Scientist: The target is a bacterial TFIIS-type domain-containing protein, or possibly one domain of it. The site centres on a strand near its N-terminus, and the binder is an 82-residue minibinder.

Target: MSELIKEIQNGRILKNNGSWMYCNKCDKTVGYLCYSTYQDFQFDFICKCGNKGSFRLKYQTENGLTKPNEELKTVKNRLCCPNDDSPLFTIVDKNIEKVKYKVTCKKCSTTYEN

Starting binder: GKRFTINVDVKVEEPSKDREISESLYRASMRMLKERGISYDSISEKELLDLLFDFLMENYMEELMERYGAVTLRLRIIEENN

The predicted pose of the binder on its target:
């Protein structure tokens, strides 16, 4: 038995290989998904326009490593796995007041959160 | 053969409407699958999730967001093996 979840609160994703995440109130981008699937991904935002929303993708959970308090490596707004340099997602800082995230790297299965 | 449990859960700022909207979107999704002749044996749960989510986003979410302002759409698929 497997369980897959896709959930959006007050946002929108445009489909392609990878996807832009949007605030549904002001239509500005808040981030970008580097993959169409994630083992586990959570992105909670407060837009500068005041809107609060979230994106969740869960395409399966496997036994994997969790490294509490380990930070993703940031390169020009691109957040990358510190173990293997895989790009994971981006944050569009200029449009966001605040963001909380949780993401599992596809390559090493390590889960990171801020 | 493959069996999927499909859950469409909508929450809006007017909670008394949640169930009605969720049921309506579920029925629309099932109607779409039937009209397109989608066989559960020929589709993966990833493909089904993306198909249903895109359908709901493309056809309903703009209207719901405009009318209710704050909308959460959660689509959950469970594959049950025999």
């Amino acid at each position: 038995m497997s369980e897959l979840i896709k959930e959006i609160q007050n946002g929108r994703i445009l489909k392609n290989n990878g996807s832009w995440m949007y605030c549904n109130k002001c239509d500005k981008t808040v981030g970008y998904l580097c993959y169409s699937t994630y083992q586990d991904f959570q992105f909670d935002f407060i837009c500068k326009c005041g809107n609060k929303g979230s994106f969740r993708l869960k395409y399966q959970t496997e036994n994997g490593l969790t490294k509490p308090n380990e930070e993703l490596k940031t390169v020009k707004n691109r957040l990358c796995c510190p173990n293997d340099d895989s790009p994971l997602f981006t944050i569009v800082d200029k449009n966001i007041e605040k963001v909380k995230y949780k993401v599992t790297c596809k390559k090493c299965s390590t889960t990171y959160e801020n | 053969g493959k069996r999927f449990t499909i859950n469409v859960d909508v929450k809006v700022e007017e909670p008394s409407k949640d169930r009605e909207i969720s049921e309506s979107l579920y029925r629309a999704s099932m109607r779409m699958l039937k009209e397109r002749g989608i066989s559960y044996d020929s589709i993966s749960e990833k493909e089904l999730l993306d198909l249903l989510f895109d359908f709901l986003m493309e056809n309903y979410m703009e209207e719901l967001m405009e009318r209710y302002g704050a909308v959460t759409l959660r689509l959950r698929i469970i594959e049950e093996n025999n």

How do they fit together?

Colleague: All the structures and outcomes here are computed predictions, not assay measurements. The binder's second strand pairs with the target's strand, making backbone hydrogen bonds from target Ser2 to Asn10. Alongside it, the binder's second helix lays Leu49 and Phe53 over target Leu4, Lys6 and Ile8.

Scientist: What does L49F/M57L do to the starting design?

Colleague: It is predicted to be strongly deleterious. Binder Leu49 sits against target Leu4, Ile5, Lys6 and Tyr59, while Met57, on the same helix, only grazes target Gly11. The mutant has no reliable bound arrangement. A rigid ring may crowd the space at 49, but the changes are not separated.

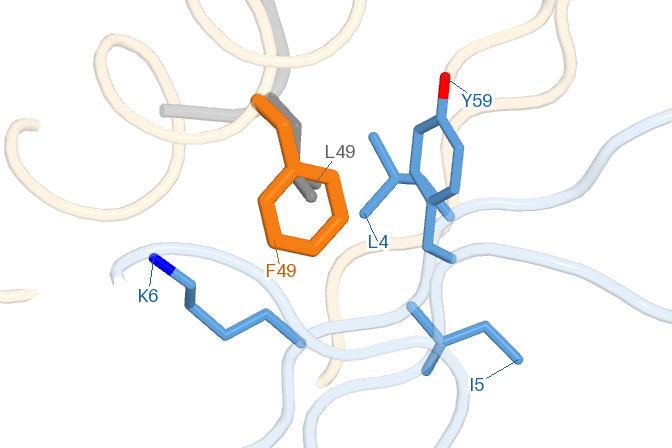
L49F beside target Leu4, Ile5, Lys6 and Tyr59, with the old side chain gray, the new one orange and target residues blue. Throughout, dashed lines are the polar contacts of just the one model drawn; the description keeps to bonds found in a majority of the models.

Scientist: And E45S, earlier in that helix?

Colleague: That is expected to help, and it becomes the running best. Binder Glu45 hydrogen-bonds to target Ser2 and touches Leu4; serine keeps only the Leu4 contact. Perhaps a small, uncharged side chain suits this spot well enough to outweigh the lost bond.

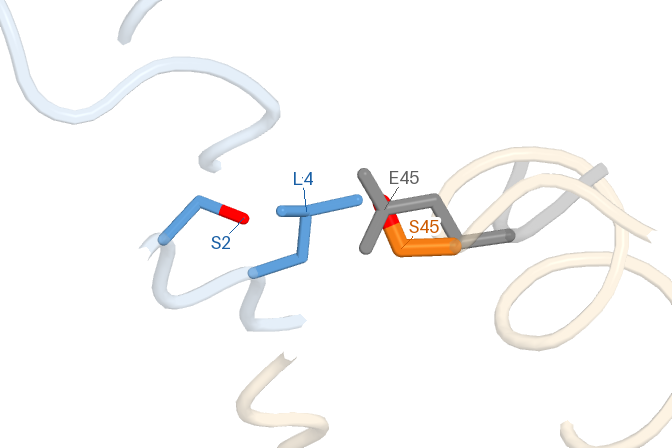
E45S with target Ser2 and Leu4.

Scientist: With Ser45 carried forward, what about I77V?

Colleague: This mutant is predicted to bind more weakly. Either residue makes the strand's backbone hydrogen bond to target Leu4, but neighbouring binder Arg76 loses its packing against target Glu3. Removing a methyl group may subtly alter how the strand sits in this design.

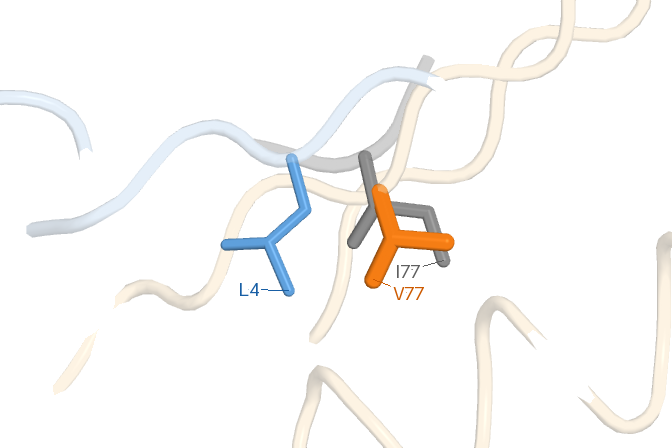
I77V with target Leu4.

Scientist: How does S45L/A70I fare?

Colleague: It is expected to hurt. Binder Leu45 reaches target Ser2 and Glu3 as well as Leu4, but binder Leu49 and Asp50 lose contact with target Tyr59. In the binder's loop, Ile70 merely brushes target Asn10, as alanine does. Bulk at 45 may displace the helix, though either change could be responsible.

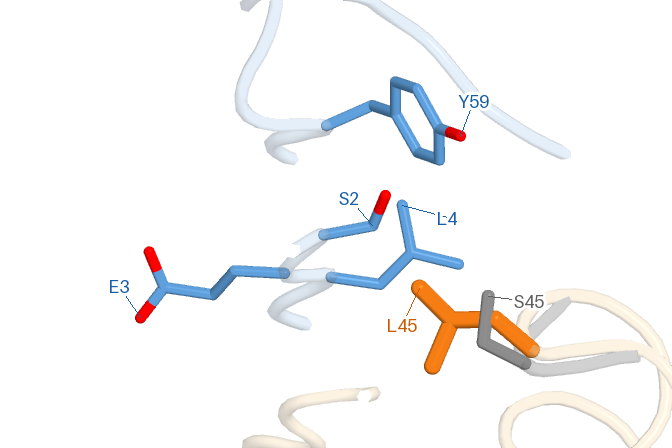
S45L with target Ser2, Glu3, Leu4 and Tyr59, the old binder overlaid on the new pose.

Scientist: What about L49Y/R74I/R76E?

Colleague: Much weaker binding is predicted, with no dependable placement on the target. A ring again replaces binder Leu49. On the strand, Arg74 normally lies against target Ile5 and Glu7, and Arg76 forms a salt bridge with target Glu3. Crowding at 49 and repulsion between the new glutamate and Glu3 are both plausible causes.

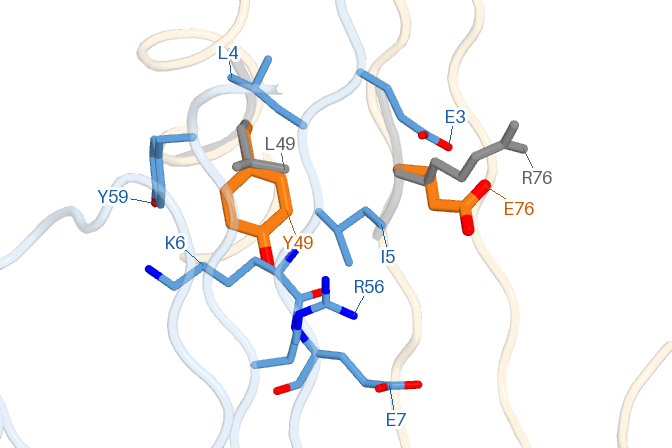
L49Y and R76E overlaid on the earlier pose, with target residues including Glu3, Leu4, Ile5, Lys6 and Tyr59.

Scientist: And L49M alone?

Colleague: It is predicted to be strongly deleterious in this design. Methionine retains contact with target Leu4, Ile5 and Lys6 but leaves Tyr59, which also loses its hydrogen bond to binder Asp50. Binder Glu80 gains a contact with target Met1. The longer, more flexible side chain may seat the helix differently among its present neighbours.

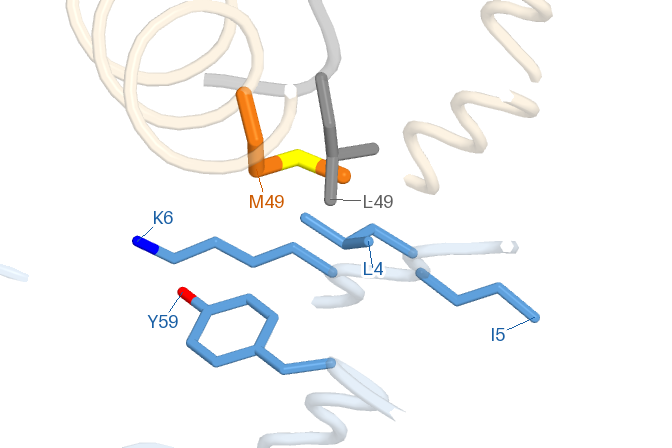
L49M with target Leu4, Ile5, Lys6 and Tyr59.

Scientist: What does R76V do?

Colleague: The prediction is neutral, so the running best keeps arginine. Valine still touches target Glu3 and Ile5 but cannot form the salt bridge. Meanwhile, binder Arg74 gains one with target Glu7, while approaching the like charge of target Arg56. These gains and losses may roughly cancel.

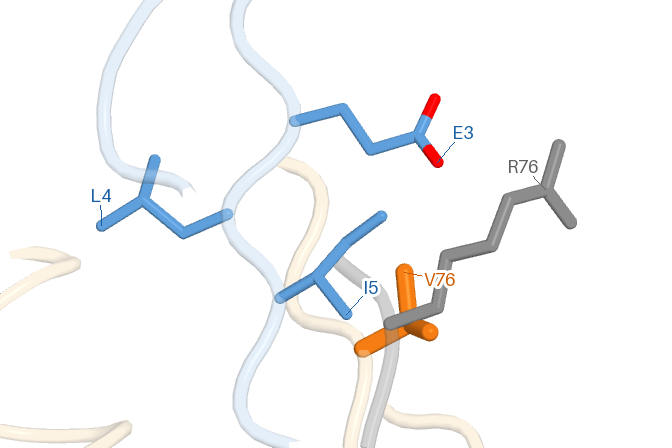
R76V with target Glu3, Leu4 and Ile5.

Scientist: How about E62L/A70D?

Colleague: This pair is predicted to be beneficial and joins Ser45 in the running best. On the binder's helix, Glu62 has no lasting target contact, whereas leucine rests against target Arg12. In the loop, Asp70 settles against target Asn10 and forms a salt bridge with Lys25. Binder Met57 also gains contact with target Ile8. Added packing and charge pairing could both contribute.

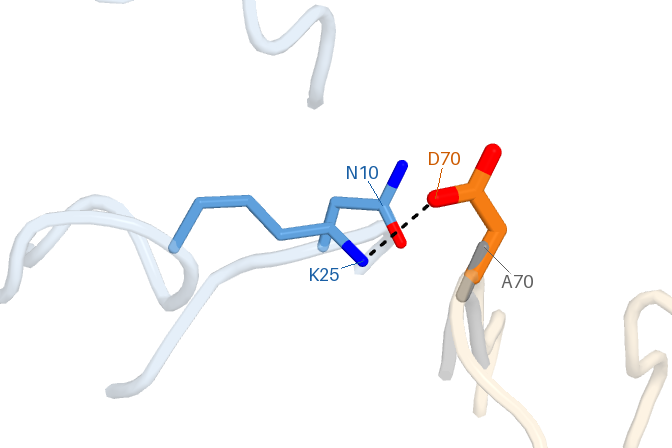
A70D with target Asn10 and Lys25.

Scientist: What happens with I77Y?

Colleague: It is expected to hurt. Tyrosine keeps the backbone bond to target Leu4 and adds packing against it. However, binder Ser45 loses Leu4, and binder Arg76 and Ile78 lose packing against target Glu3. The ring seems to gain its place at its neighbours' expense.

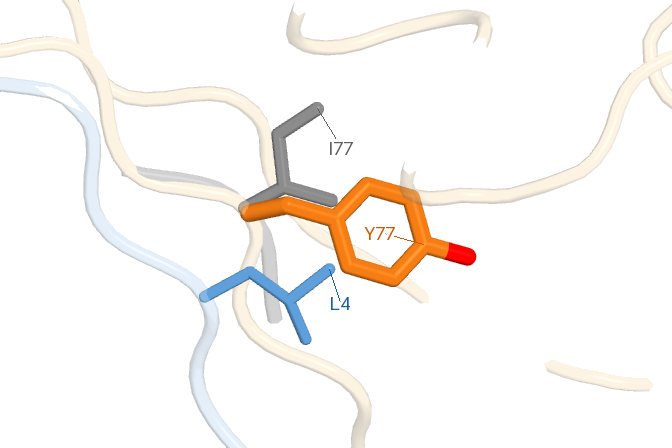
I77Y with target Leu4.

Scientist: And D70E/T72I?

Colleague: That mutant is predicted to bind far more weakly. Binder Glu70 still touches target Asn10, but the salt bridge to Lys25 disappears despite the unchanged charge. On the strand, Ile72 meets target Glu7 and Gln9 as threonine does, though without a hydroxyl to suit those polar neighbours. The contacts do not clearly explain so large an effect.

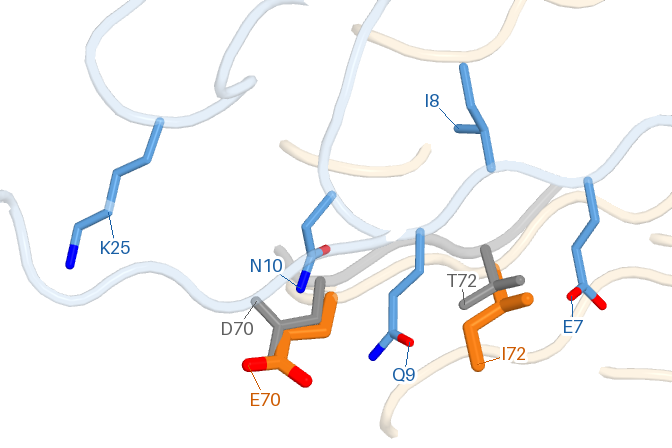
T72I and D70E with target Glu7, Ile8, Gln9, Asn10 and Lys25.

Scientist: What about D18N, in the binder's first helix?

Colleague: It is predicted to be neutral and is not kept. Neither residue has a persistent target contact, which may be why removing the charge matters little.

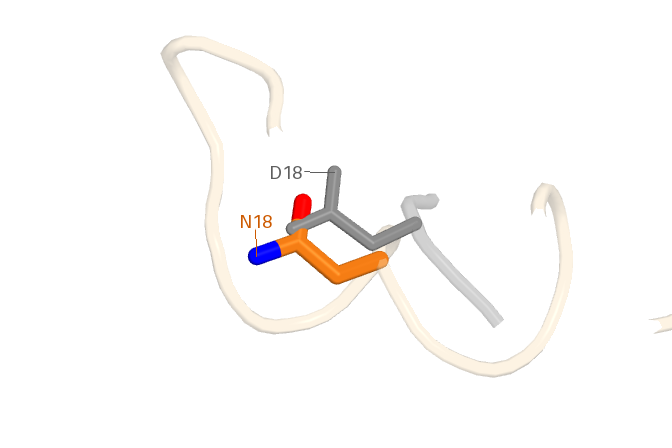
D18N, with no target residue near enough to draw.

Scientist: How does F53L/M57R turn out?

Colleague: It is expected to hurt greatly, and no convincing complex emerges. In the running best, Phe53 covers target Lys6 and Ile8, and Met57 touches target Ile8 and Arg12. Leucine offers less surface, while arginine would put positive charge near Arg12. Either could unsettle the helix's fit.

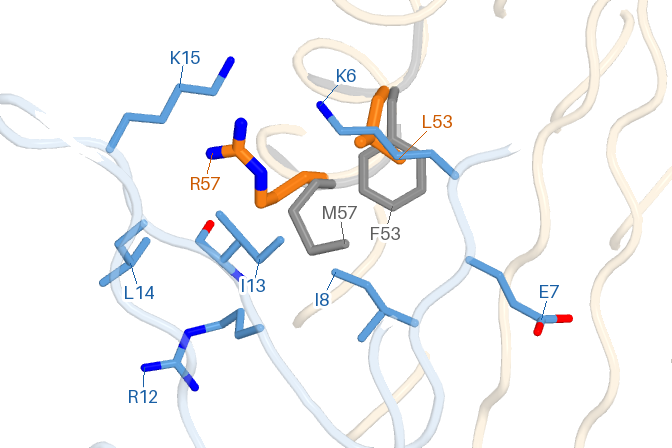
M57R and F53L overlaid on the earlier pose, with target residues including Lys6, Ile8, Arg12 and Ile13.

Scientist: And F53Y/T72A/L75E?

Colleague: The combination is predicted to be strongly deleterious, leaving the binding geometry uncertain. It adds a hydroxyl to the ring beside target Ile8 and trims the side chain touching target Glu7 and Gln9. It also puts a charge at binder position 75, whose backbone pairs with target Lys6. Burying polar groups may be costly, but no single change can be blamed.

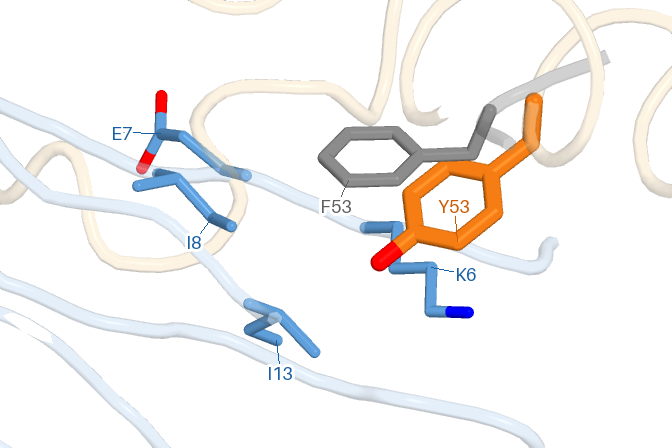
F53Y overlaid on the earlier pose, with target Lys6, Glu7, Ile8 and Ile13.

Scientist: What does L73R do on the strand?

Colleague: Binding is predicted to be much weaker. The backbone bond to target Ile8 survives, and arginine adds a hydrogen bond to the backbone of target Gly11. Yet binder Met57 loses target Ile8, and binder Lys46 loses target Thr37. Leucine probably supports nonpolar packing between strand and helix that a charged group disturbs.

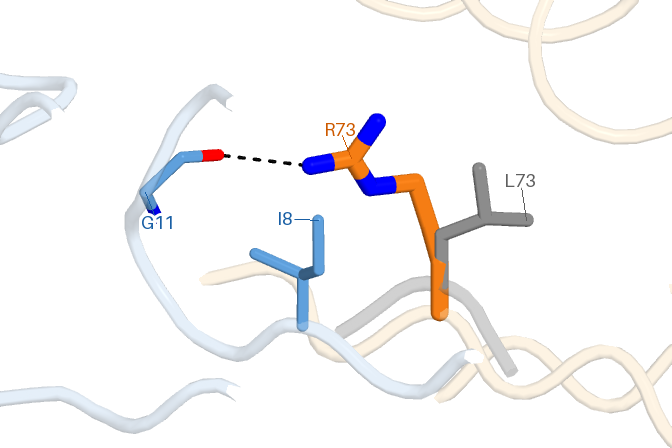
L73R with target Ile8 and Gly11.

Scientist: What about S24A/L49M/I77V?

Colleague: This mutant is predicted to bind more tightly and becomes the running best. Binder position 24, in the first helix, has no stable target contact before or after. Met49 holds target Leu4, Ile5 and Lys6 but not Tyr59, and Val77 keeps its backbone bond to Leu4. Binder Phe53, Asp54 and Met61 gain packing against target Ile13, Lys15 and Ile8, respectively. Binder Ser45, Asp50 and Asp70 lose their respective links to target Leu4, Tyr59 and Lys25.

L49M and I77V are each expected to hurt alone in an earlier design. They may fit each other, alanine may stabilise its helix, or E62L/A70D may alter the setting; these possibilities remain unseparated.

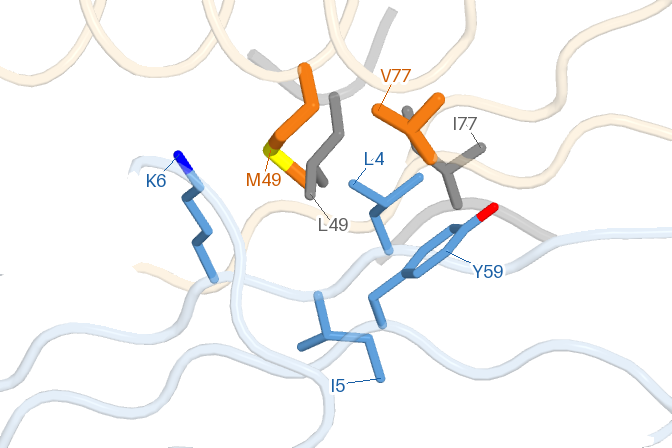
L49M and I77V with target Leu4, Ile5, Lys6 and Tyr59.

Scientist: And E80D?

Colleague: No appreciable difference is predicted, so Glu80 stays. At this end of the binder's strand, neither acidic side chain holds a steady contact with the target.

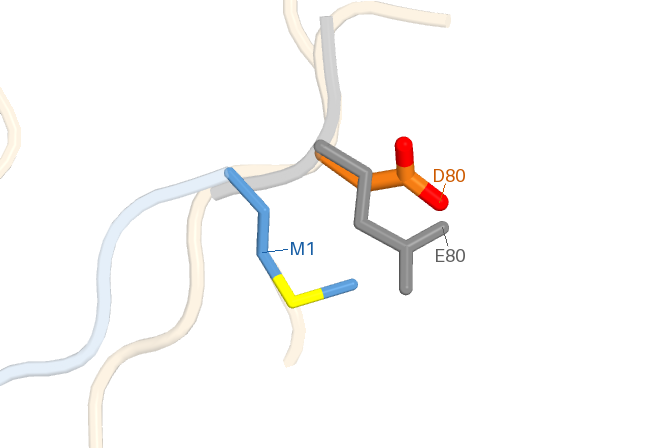
E80D with target Met1.

Scientist: Which design is best overall?

Colleague: The one carrying S24A/E45S/L49M/E62L/A70D/I77V. It is predicted to bind far more tightly than the start, with a confidently modelled interface.

Its sequence is: GKRFTINVDVKVEEPSKDREISEALYRASMRMLKERGISYDSISSKELMDLLFDFLMENYMLELMERYGDVTLRLRVIEENN

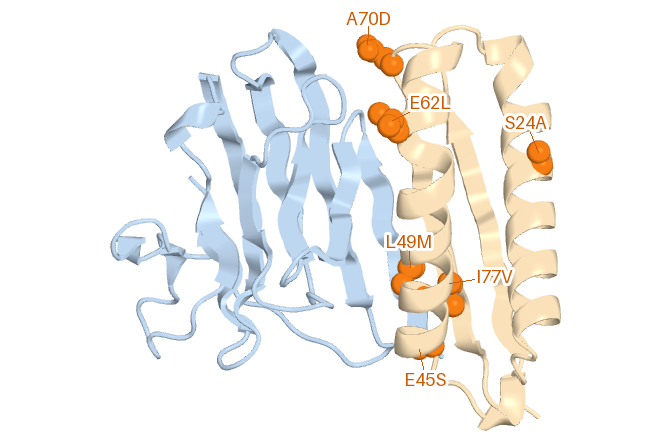
The final complex, with the target pale blue, the binder pale orange and side chains that differ from the start as orange spheres.

Scientist: So what does this target want from a binder?

Colleague: The predictions favor backbone pairing through binder positions 71, 73, 75, 77 and 79, along target Asn10, Ile8, Lys6, Leu4 and Ser2. Side chains still matter there: leucine is preferred to arginine at 73, and isoleucine or valine suits 77, depending on the surrounding changes.

On the binder's helix, they favor small Ser45, a nonaromatic hydrophobic residue at 49, and Phe53, Met57, Met61 and Leu62 covering the patch around target Ile8, Arg12 and Ile13. Acidic binder Asp50 and Asp54 complement target Lys6 and Lys15, while Asp70 in the loop hydrogen-bonds to target Asn10. The salt bridge from binder Arg76 appears dispensable, and positions 18 and 80 tolerate conservative changes.

They disfavor tyrosine at 77 and, judging only from combined changes, rings at 49, replacing Phe53, and charge at 57 or 75. An added contact can cost the packing around it, and changes predicted to hurt separately can belong to a favorable combination.